Fitting an antibody to the helices of a STAS domain protein

How can an antibody grip a helical surface where oily and aromatic side chains lie among charges and amides? It must cover the nonpolar patches without leaving buried polar groups short of partners. The target here is a STAS domain-containing protein from Spartinivicinus, possibly a single domain of it, and the binder is an antibody Fv.

Target sequence: MPLLTYNHLNARVFKAPPSIDSSTIHRLGKDITDSAADVVLDCRFTDYIDVTGFRWLMNIQEKQQYKGKDMALVNVTGDFLRLLSVLHANHLLQIYDDIESYITHKEYS

Starting heavy and light variable domains: VH: EVQLQQSGAELVRPGALVKLSCKASGFSIRDYAIHWVKQRPEQGLEWIGWIIVANGKTIYDPRFRGKASITADTSSNTAYLQLSSLTSEDAAVYYCATIEFDGTLITYYWGQGTTLTVSA VL: DIQMTQSPSSLFASLGGKVTITCKASQDVIILLAWFQHKPGKGPRLLIHYVDILAPGIPSRFSGSGSGRDYSFSISNLEPEDIATYYCLQNRPGNTFGGGTKLEIK

Here is the predicted structure of the unmutated complex.
């Protein structure tokens, strides 16, 4: 699945795949892990995550934090949010309803 | 190749202050956190804290607040651990470390350790 | 802060045998748990991260398991180079080592 990128408020927006798991994280690639800007994952078409996908997201978030940068998820659906809650990930990741909510938060922070 | 080279052994008096160094080569510390760990033979390992070098934010284990101060200098690619009001409890080997994630693998890089002795 | 209670504090075992070490957290650590080996004169060596994922170059005779507050680490087919002190580490919140387990082989 190719990634789409946008520049918003010094952030790069990447299209998340339908599933975030061992079969897909390799395609997300070095552009995300080596990003010099904030990373935003657009999850509008994402409806599944497993433990491997969760570990990958946590590692990216930590790497971004070490660079003084953010990682956030946007357009997280109710079903996907429930899966994140089962993994206890909804308290560990930055999640916004949409890109506008993310932008608003960054403008007032 | 990635390396962390620590300063040499220190012998200090009680009540003194010491500053230990951790020089990185093969990468810029600007993009990483530098962690410090204390090791005593009978008490094991304790994570002291870390610095996020890009923004200078430091995080300390509560047991080391007031004892430890972590700083970094990007121009020399070196992180520092300062220990104040030294006592015999501070005699230990101190390690610096950094953590890399390449998209698949997590790798820990450790310095060789610095032995601190506190003489009576 | 999270407390990590590691058991036992020391072990004696035979070559070729198996040992199991446990860590109990004071709170759910959400699989953010690693196991380290430490030998005198060297920095700690990562063996396992995220409960059960072997670090690169670590043989499959090392294994981990657990969830929530309760985690286990095992070494099978013990070899002389396994003489070391072993630590669990959790990194949510902060970084907290267990008290360590000194393994001796006799």
């Amino acid at each position: 699945m190719p990634l789409l990128t946008y520049n918003h408020l010094n952030a790069r927006v990447f299209k998340a795949p339908p599933s975030i798991d061992s079969s897909t994280i390799h395609r997300l690639g070095k552009d995300i892990t080596d990003s010099a800007a904030d990373v935003v994952l657009d999850c509008r078409f994402t409806d599944y995550i497993d433990v491997t996908g969760f570990r990958w997201l946590m590692n990216i978030q930590e790497k971004q934090q070490y660079k003084g940068k953010d990682m956030a998820l946007v357009n997280v659906t109710g079903d996907f949010l429930r899966l994140l809650s089962v993994l206890h990930a909804n308290h560990l990741l930055q999640i916004y309803d949409d890109i506008e909510s993310y932008i608003t938060h960054k403008e007032y922070s | 190749e990635v390396q962390l080279q620590q300063s040499g052994a220190e012998l200090v008096r009680p009540g003194a202050l010491v500053k230990l160094s951790c020089k990185a080569s093969g990468f810029s510390i600007r993009d990483y956190a530098i962690h410090w760990v204390k090791q005593r033979p009978e008490q094991g390992l304790e994570w002291i804290g870390w610095i996020i070098v890009a923004n200078g934010k430091t995080i300390y284990d509560p047991r080391f607040r007031g004892k430890a101060s972590i700083t970094a200098d990007t121009s020399s690619n070196t992180a520092y651990l300062q220990l104040s009001s030294l006592t015999s409890e501070d005699a230990a080997v101190y390690y610096c470390a950094t953590i890399e994630f390449d998209g698949t693998l997590i790798t820990y890089y450790w310095g060789q350790g610095t032995t601190l002795t506190v003489s009576a | 802060d999270i407390q990590m209670t590691q058991s036992p504090s020391s072990l004696f075992a035979s070559l070729g045998g198996k040992v199991t070490i446990t860590c109990k957290a004071s709170q759910d650590v959400i699989i953010l748990l690693a196991w380290f080996q430490h030998k005198p004169g060297k920095g700690p060596r990562l063996l396992i991260h995220y409960v059960d994922i072997l670090a690169p170059g670590i043989p499959s005779r090392f294994s981990g398991s657990g969830s929530g507050r309760d985690y286990s680490f095992s070494i099978s087919n013990l070899e002389p180079e396994d003489i070391a002190t072993y630590y669990c580490l959790q990194n949510r919140p902060g970084n907290t080592f267990g008290g360590g387990t000194k393994l001796e082989i006799k």

Every structure and outcome below is a computed prediction, untested by experiment. Residues are numbered sequentially along each chain, not by an antibody scheme. Binder residues are marked heavy or light. Each trial alters the baseline, the best design so far, which at first is the starting Fv.

Problem 1. Heavy Asp31, in CDR-H1, only grazes the target's Tyr66 and Lys67. What does heavy D31W do?

Solution. It is predicted to destabilize the complex greatly, and no reliable binding pose emerges. The bulky indole may not fit here, though the old, faint contacts explain little.

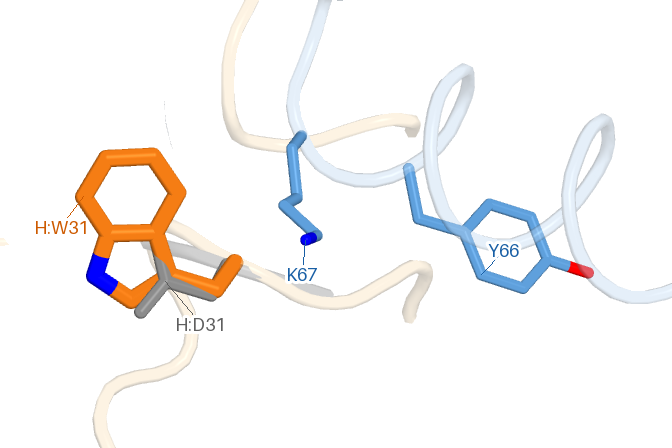
Heavy D31W beside the target's Tyr66 and Lys67, with the old side chain gray, the new one orange and target residues blue. Throughout, dashed lines are the polar contacts of just the one model drawn; the text counts only contacts that most of the models share.

Problem 2. Light Ile30, in CDR-L1, rests against the target's His88 and Leu92, and light Ile53, in CDR-L2, against its Arg55. What follows from light I30N + I53W?

Solution. Strong destabilization is predicted, with no dependable pose. Asparagine may cover the nonpolar patch poorly, or tryptophan may crowd Arg55; the pair cannot be separated.

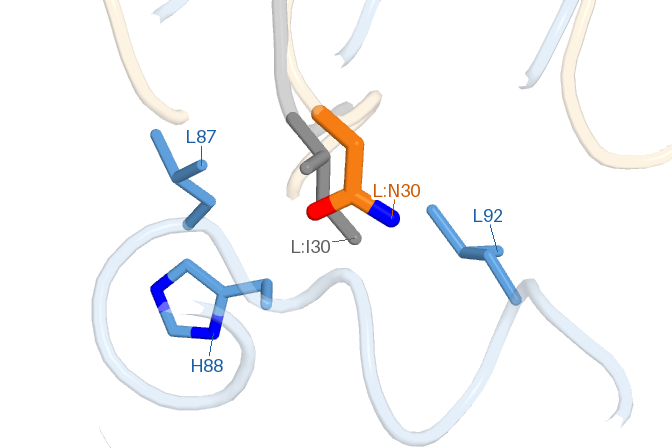
Light I30N near the target's Leu87, His88 and Leu92.

Problem 3. Heavy Phe101, in CDR-H3, lies against the target's Thr33, Trp56, Asn59 and Ile60, and its backbone hydrogen-bonds to Lys63. How does heavy F101R fare?

Solution. The swap is predicted to destabilize the complex severely, leaving its pose uncertain. Arginine probably loses the ring's packing while bringing positive charge close to the target's Lys63.

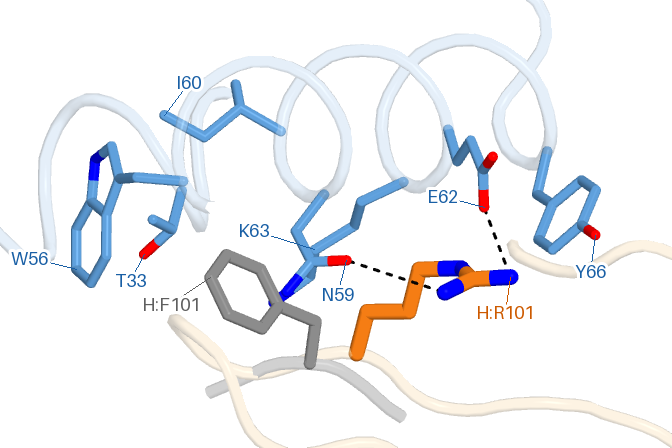
Heavy F101R with target residues including Trp56, Asn59 and Lys63.

Problem 4. Heavy Thr104, also in CDR-H3, just brushes the target's His26. What about heavy T104I?

Solution. This is predicted to stabilize the complex and becomes the baseline. Heavy Ile104 nestles against the target's Thr52, Arg55 and Trp56, with a backbone hydrogen bond to Asn59, so added nonpolar burial is a likely cause. Heavy Phe101 trades the target's Trp56 and Ile60 for Glu62 and Tyr66, heavy His35 gains a hydrogen bond to Tyr66, and heavy Ile106 loses its packing on Asn59.

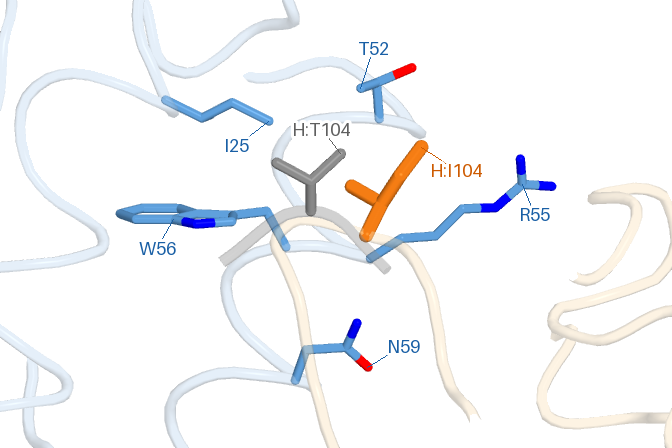
Heavy T104I among the target's Ile25, Thr52, Arg55, Trp56 and Asn59.

Problem 5. Heavy Arg30, in CDR-H1, skims the target's Tyr66, while light Ile53 leans on its Arg55. What comes of heavy R30I + light I53L?

Solution. The model predicts a more stable complex, and both swaps are carried forward. Each new side chain only grazes the same target residue as before, so the contacts neither explain the gain nor show which swap supplies it.

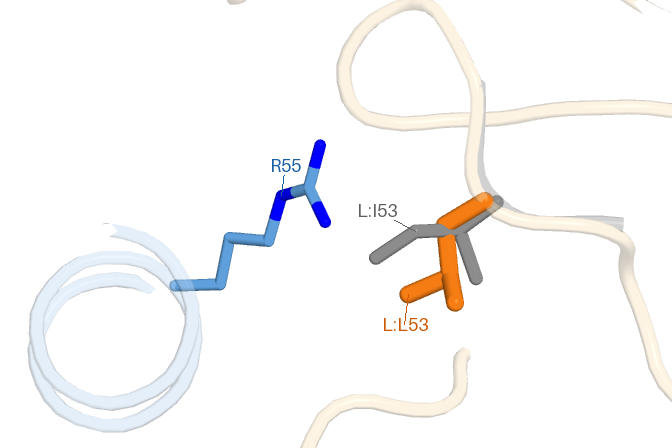
Light I53L beside the target's Arg55.

Problem 6. Heavy Ile30 has only that faint contact with the target's Tyr66. Does heavy I30T matter?

Solution. Predicted stability is essentially unchanged, so the baseline stands. Threonine stays just as peripheral, suggesting that this position needs no particular packing, although light Arg92 loses its contact with the target's Leu92.

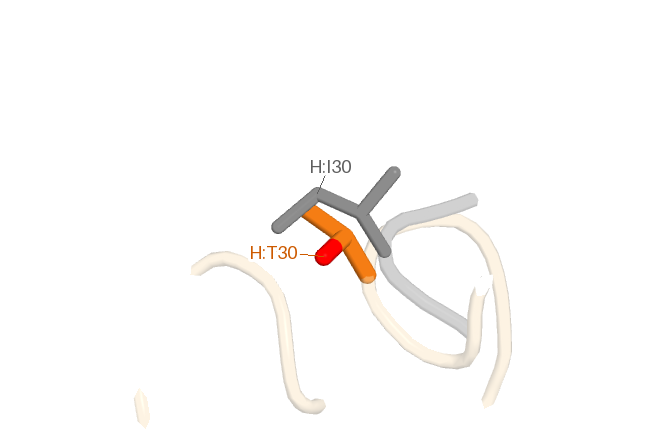
Heavy I30T, with no target residue near enough to draw.

Problem 7. Light Leu32, in CDR-L1, sits against the target's Met58 and Leu92. What happens with light L32P?

Solution. Proline is predicted to destabilize the complex. It makes no lasting target contact, while light Ile30 loses the target's Leu92 and light Tyr50 loses Met58. Its short ring probably underfills this oily patch and may distort the loop.

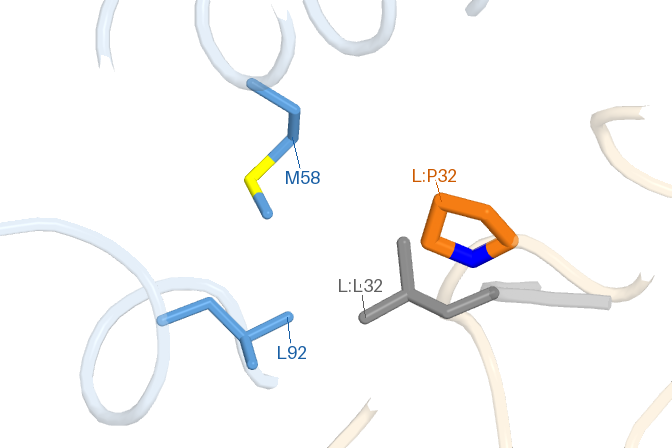
Light L32P with the target's Met58 and Leu92.

Problem 8. Light Leu32 covers the target's Met58 and Leu92, and light Asp52, in CDR-L2, forms a salt bridge with its Arg55. What does light L32I + D52Y do?

Solution. Together they are predicted to destabilize the complex sharply, and no trustworthy pose remains. Tyrosine cannot keep the salt bridge, and isoleucine branches differently from leucine; either could contribute.

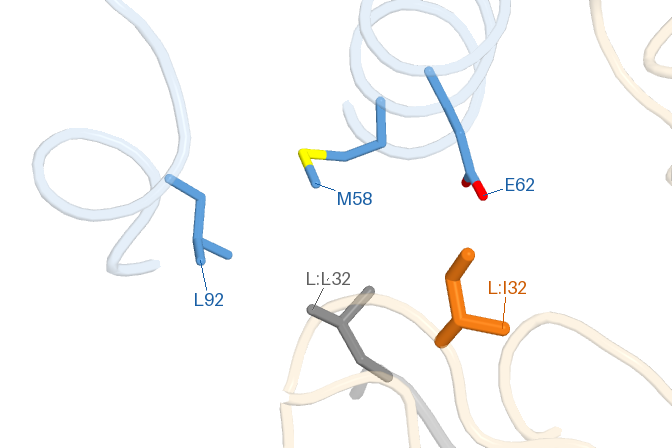
Light L32I near the target's Met58, Glu62 and Leu92.

Problem 9. Light Asp52 still pairs with the target's Arg55. What is the effect of light D52W?

Solution. The modelled complex is less stable. Tryptophan reaches the target's Val51 and Leu87, and its neighbors shift: light Ile30 loses His88 and Leu92, light Ile31 moves onto them from Phe54, and light Leu53 picks up Phe54. The new packing apparently cannot repay the lost charge pair.

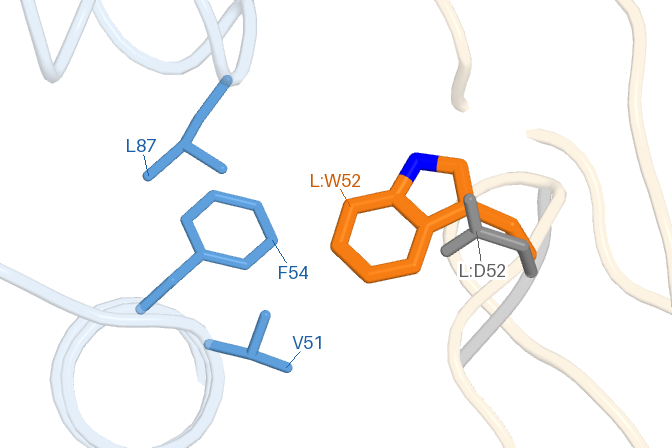
Light D52W with the target's Val51, Phe54 and Leu87.

Problem 10. Heavy Ile52, in CDR-H2, presses against the target's Gln65 and Tyr66. How does heavy I52N compare?

Solution. A large destabilization is predicted, without a settled pose. Although similar in size, asparagine is polar and is probably a poor cover for the tyrosine ring.

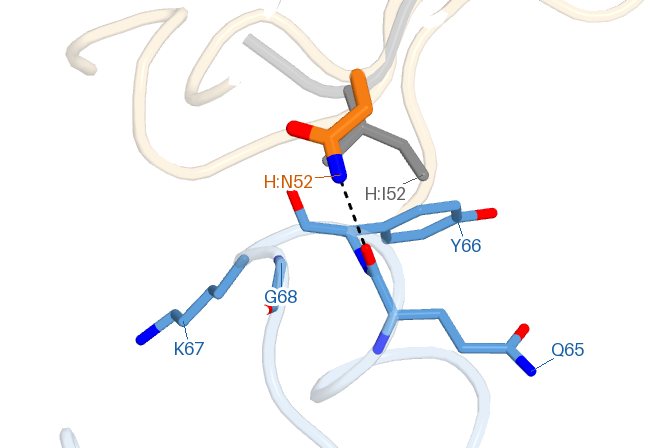
Heavy I52N near the target's Gln65, Tyr66, Lys67 and Gly68.

Problem 11. Heavy Asp31 brushes the target's Tyr66 and Lys67, and light Leu32 meets its Met58 and Leu92. What results from heavy D31S + light L32Y?

Solution. The pair is predicted to destabilize the complex. Both new residues keep their predecessors' contacts, while light Arg92 exchanges packing on the target's Leu92 for a hydrogen bond to Gln65. Tyrosine may fit less snugly than leucine, but serine could also be responsible.

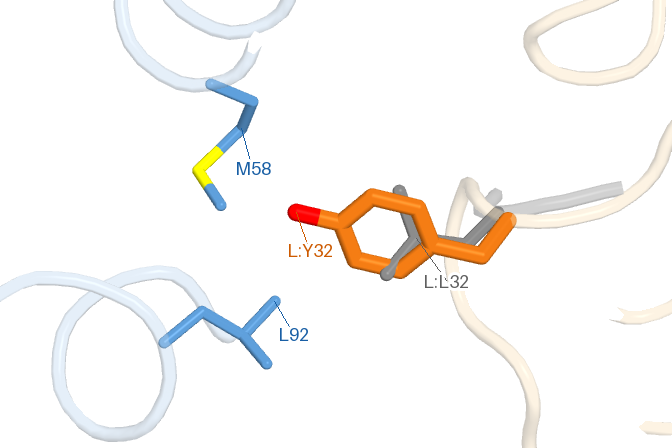
Light L32Y with the target's Met58 and Leu92.

Problem 12. Light Asp52 is salt-bridged to the target's Arg55. What does light D52Y do alone?

Solution. It too is predicted to destabilize the complex, though less than when paired with light L32I, which suggests that isoleucine added to that loss. The tyrosine finds no consistent target partner. As with tryptophan, the missing salt bridge is the likely cost.

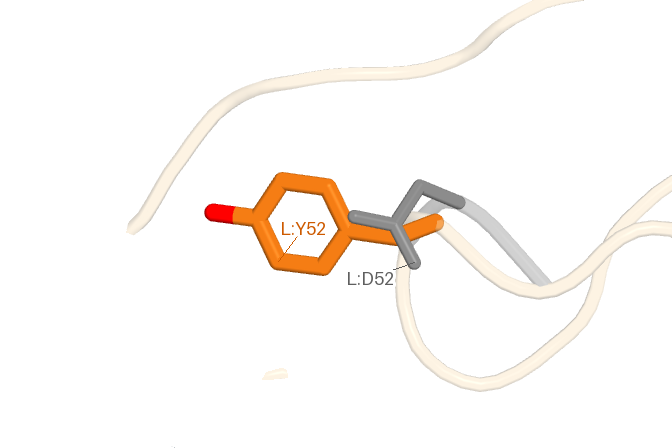
Light D52Y, with no target residue close enough to show.

Problem 13. In CDR-H3, heavy Glu100 forms a salt bridge with the target's Lys63, and the backbone of heavy Gly103 hydrogen-bonds to its Asn59. What about heavy E100Q + G103F?

Solution. The prediction is about neutral, and neither swap is kept. Glutamine has no stable contact, while phenylalanine retains the backbone bond and lies against the target's His26 and Trp56. Light Tyr50 loses its packing on Asn59. Gains and losses may cancel, or both swaps may matter little.

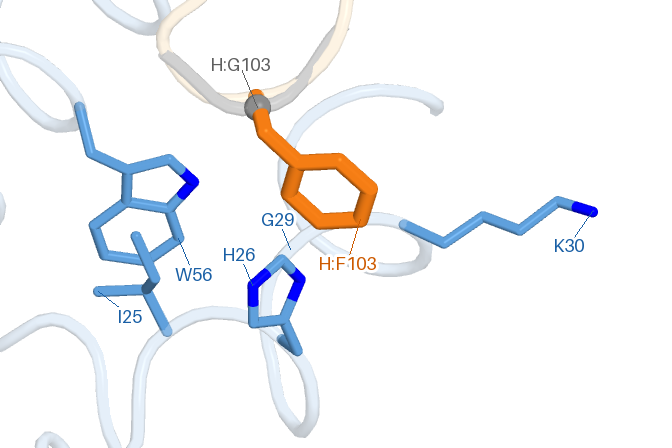
Heavy G103F near target residues including Ile25, His26 and Trp56.

Problem 14. Heavy Ile106, in CDR-H3, makes only glancing contact with the target's Asn59. What follows from heavy I106Q?

Solution. Glutamine is predicted to stabilize the complex and joins the baseline. Its amide, which can donate and accept hydrogen bonds, bonds to the target's Asn59 and Glu62, probably satisfying groups that isoleucine could not. Heavy Leu105 gains a backbone bond to Asn59, and heavy Tyr32 and Trp50 gain packing on the target's Tyr66 and Gln65, respectively.

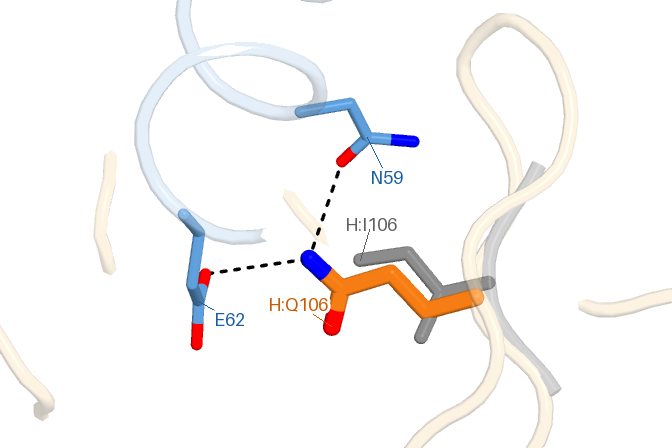
Heavy I106Q with the target's Asn59 and Glu62.

Problem 15. Heavy Ala33, in CDR-H1, abuts the target's Tyr66, and heavy Leu105, in CDR-H3, bonds to its Asn59 through the backbone. How does heavy A33G + L105D fare?

Solution. Predicted stability holds roughly level, so the baseline stays. Glycine barely reaches the target's Tyr66, and heavy Ile52 loses its packing there. Aspartate preserves the backbone bond, which may be why so different a side chain is tolerated.

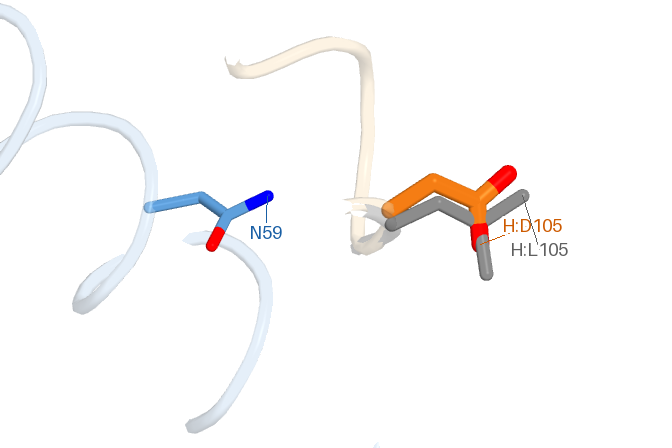
Heavy L105D beside the target's Asn59.

The best design is the one from trial 14, carrying heavy R30I + T104I + I106Q and light I53L. It is predicted to form a far more stable complex than the starting Fv, with a confidently modelled interface.

Final sequences: VH: EVQLQQSGAELVRPGALVKLSCKASGFSIIDYAIHWVKQRPEQGLEWIGWIIVANGKTIYDPRFRGKASITADTSSNTAYLQLSSLTSEDAAVYYCATIEFDGILQTYYWGQGTTLTVSA VL: DIQMTQSPSSLFASLGGKVTITCKASQDVIILLAWFQHKPGKGPRLLIHYVDLLAPGIPSRFSGSGSGRDYSFSISNLEPEDIATYYCLQNRPGNTFGGGTKLEIK

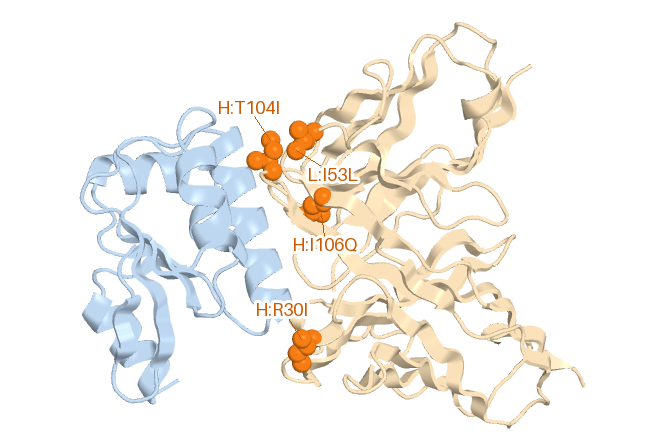
The whole final complex, with the target pale blue, the binder pale orange and side chains that differ from the start as orange spheres.

What does this target want? The predictions favor nonpolar cover in several places: heavy Ile104 on the target's Thr52, Arg55 and Trp56, heavy Phe101 and Ile52 around its Tyr66, and light Leu32 on its Met58 and Leu92, with light Ile30 alongside. Polar target groups favor matched partners: light Asp52 for Arg55, and heavy Gln106 for Asn59 and Glu62, supported by light Tyr50 and the CDR-H3 backbone at Asn59. Heavy positions 30 and 105 appear more forgiving.

The predictions argue against arginine at heavy 101, asparagine at heavy 52, tryptophan at heavy 31, proline at light 32 and aromatic rings in place of light Asp52. The favored side chain matches the chemistry directly opposite it, and extra bulk alone is no dependable gain.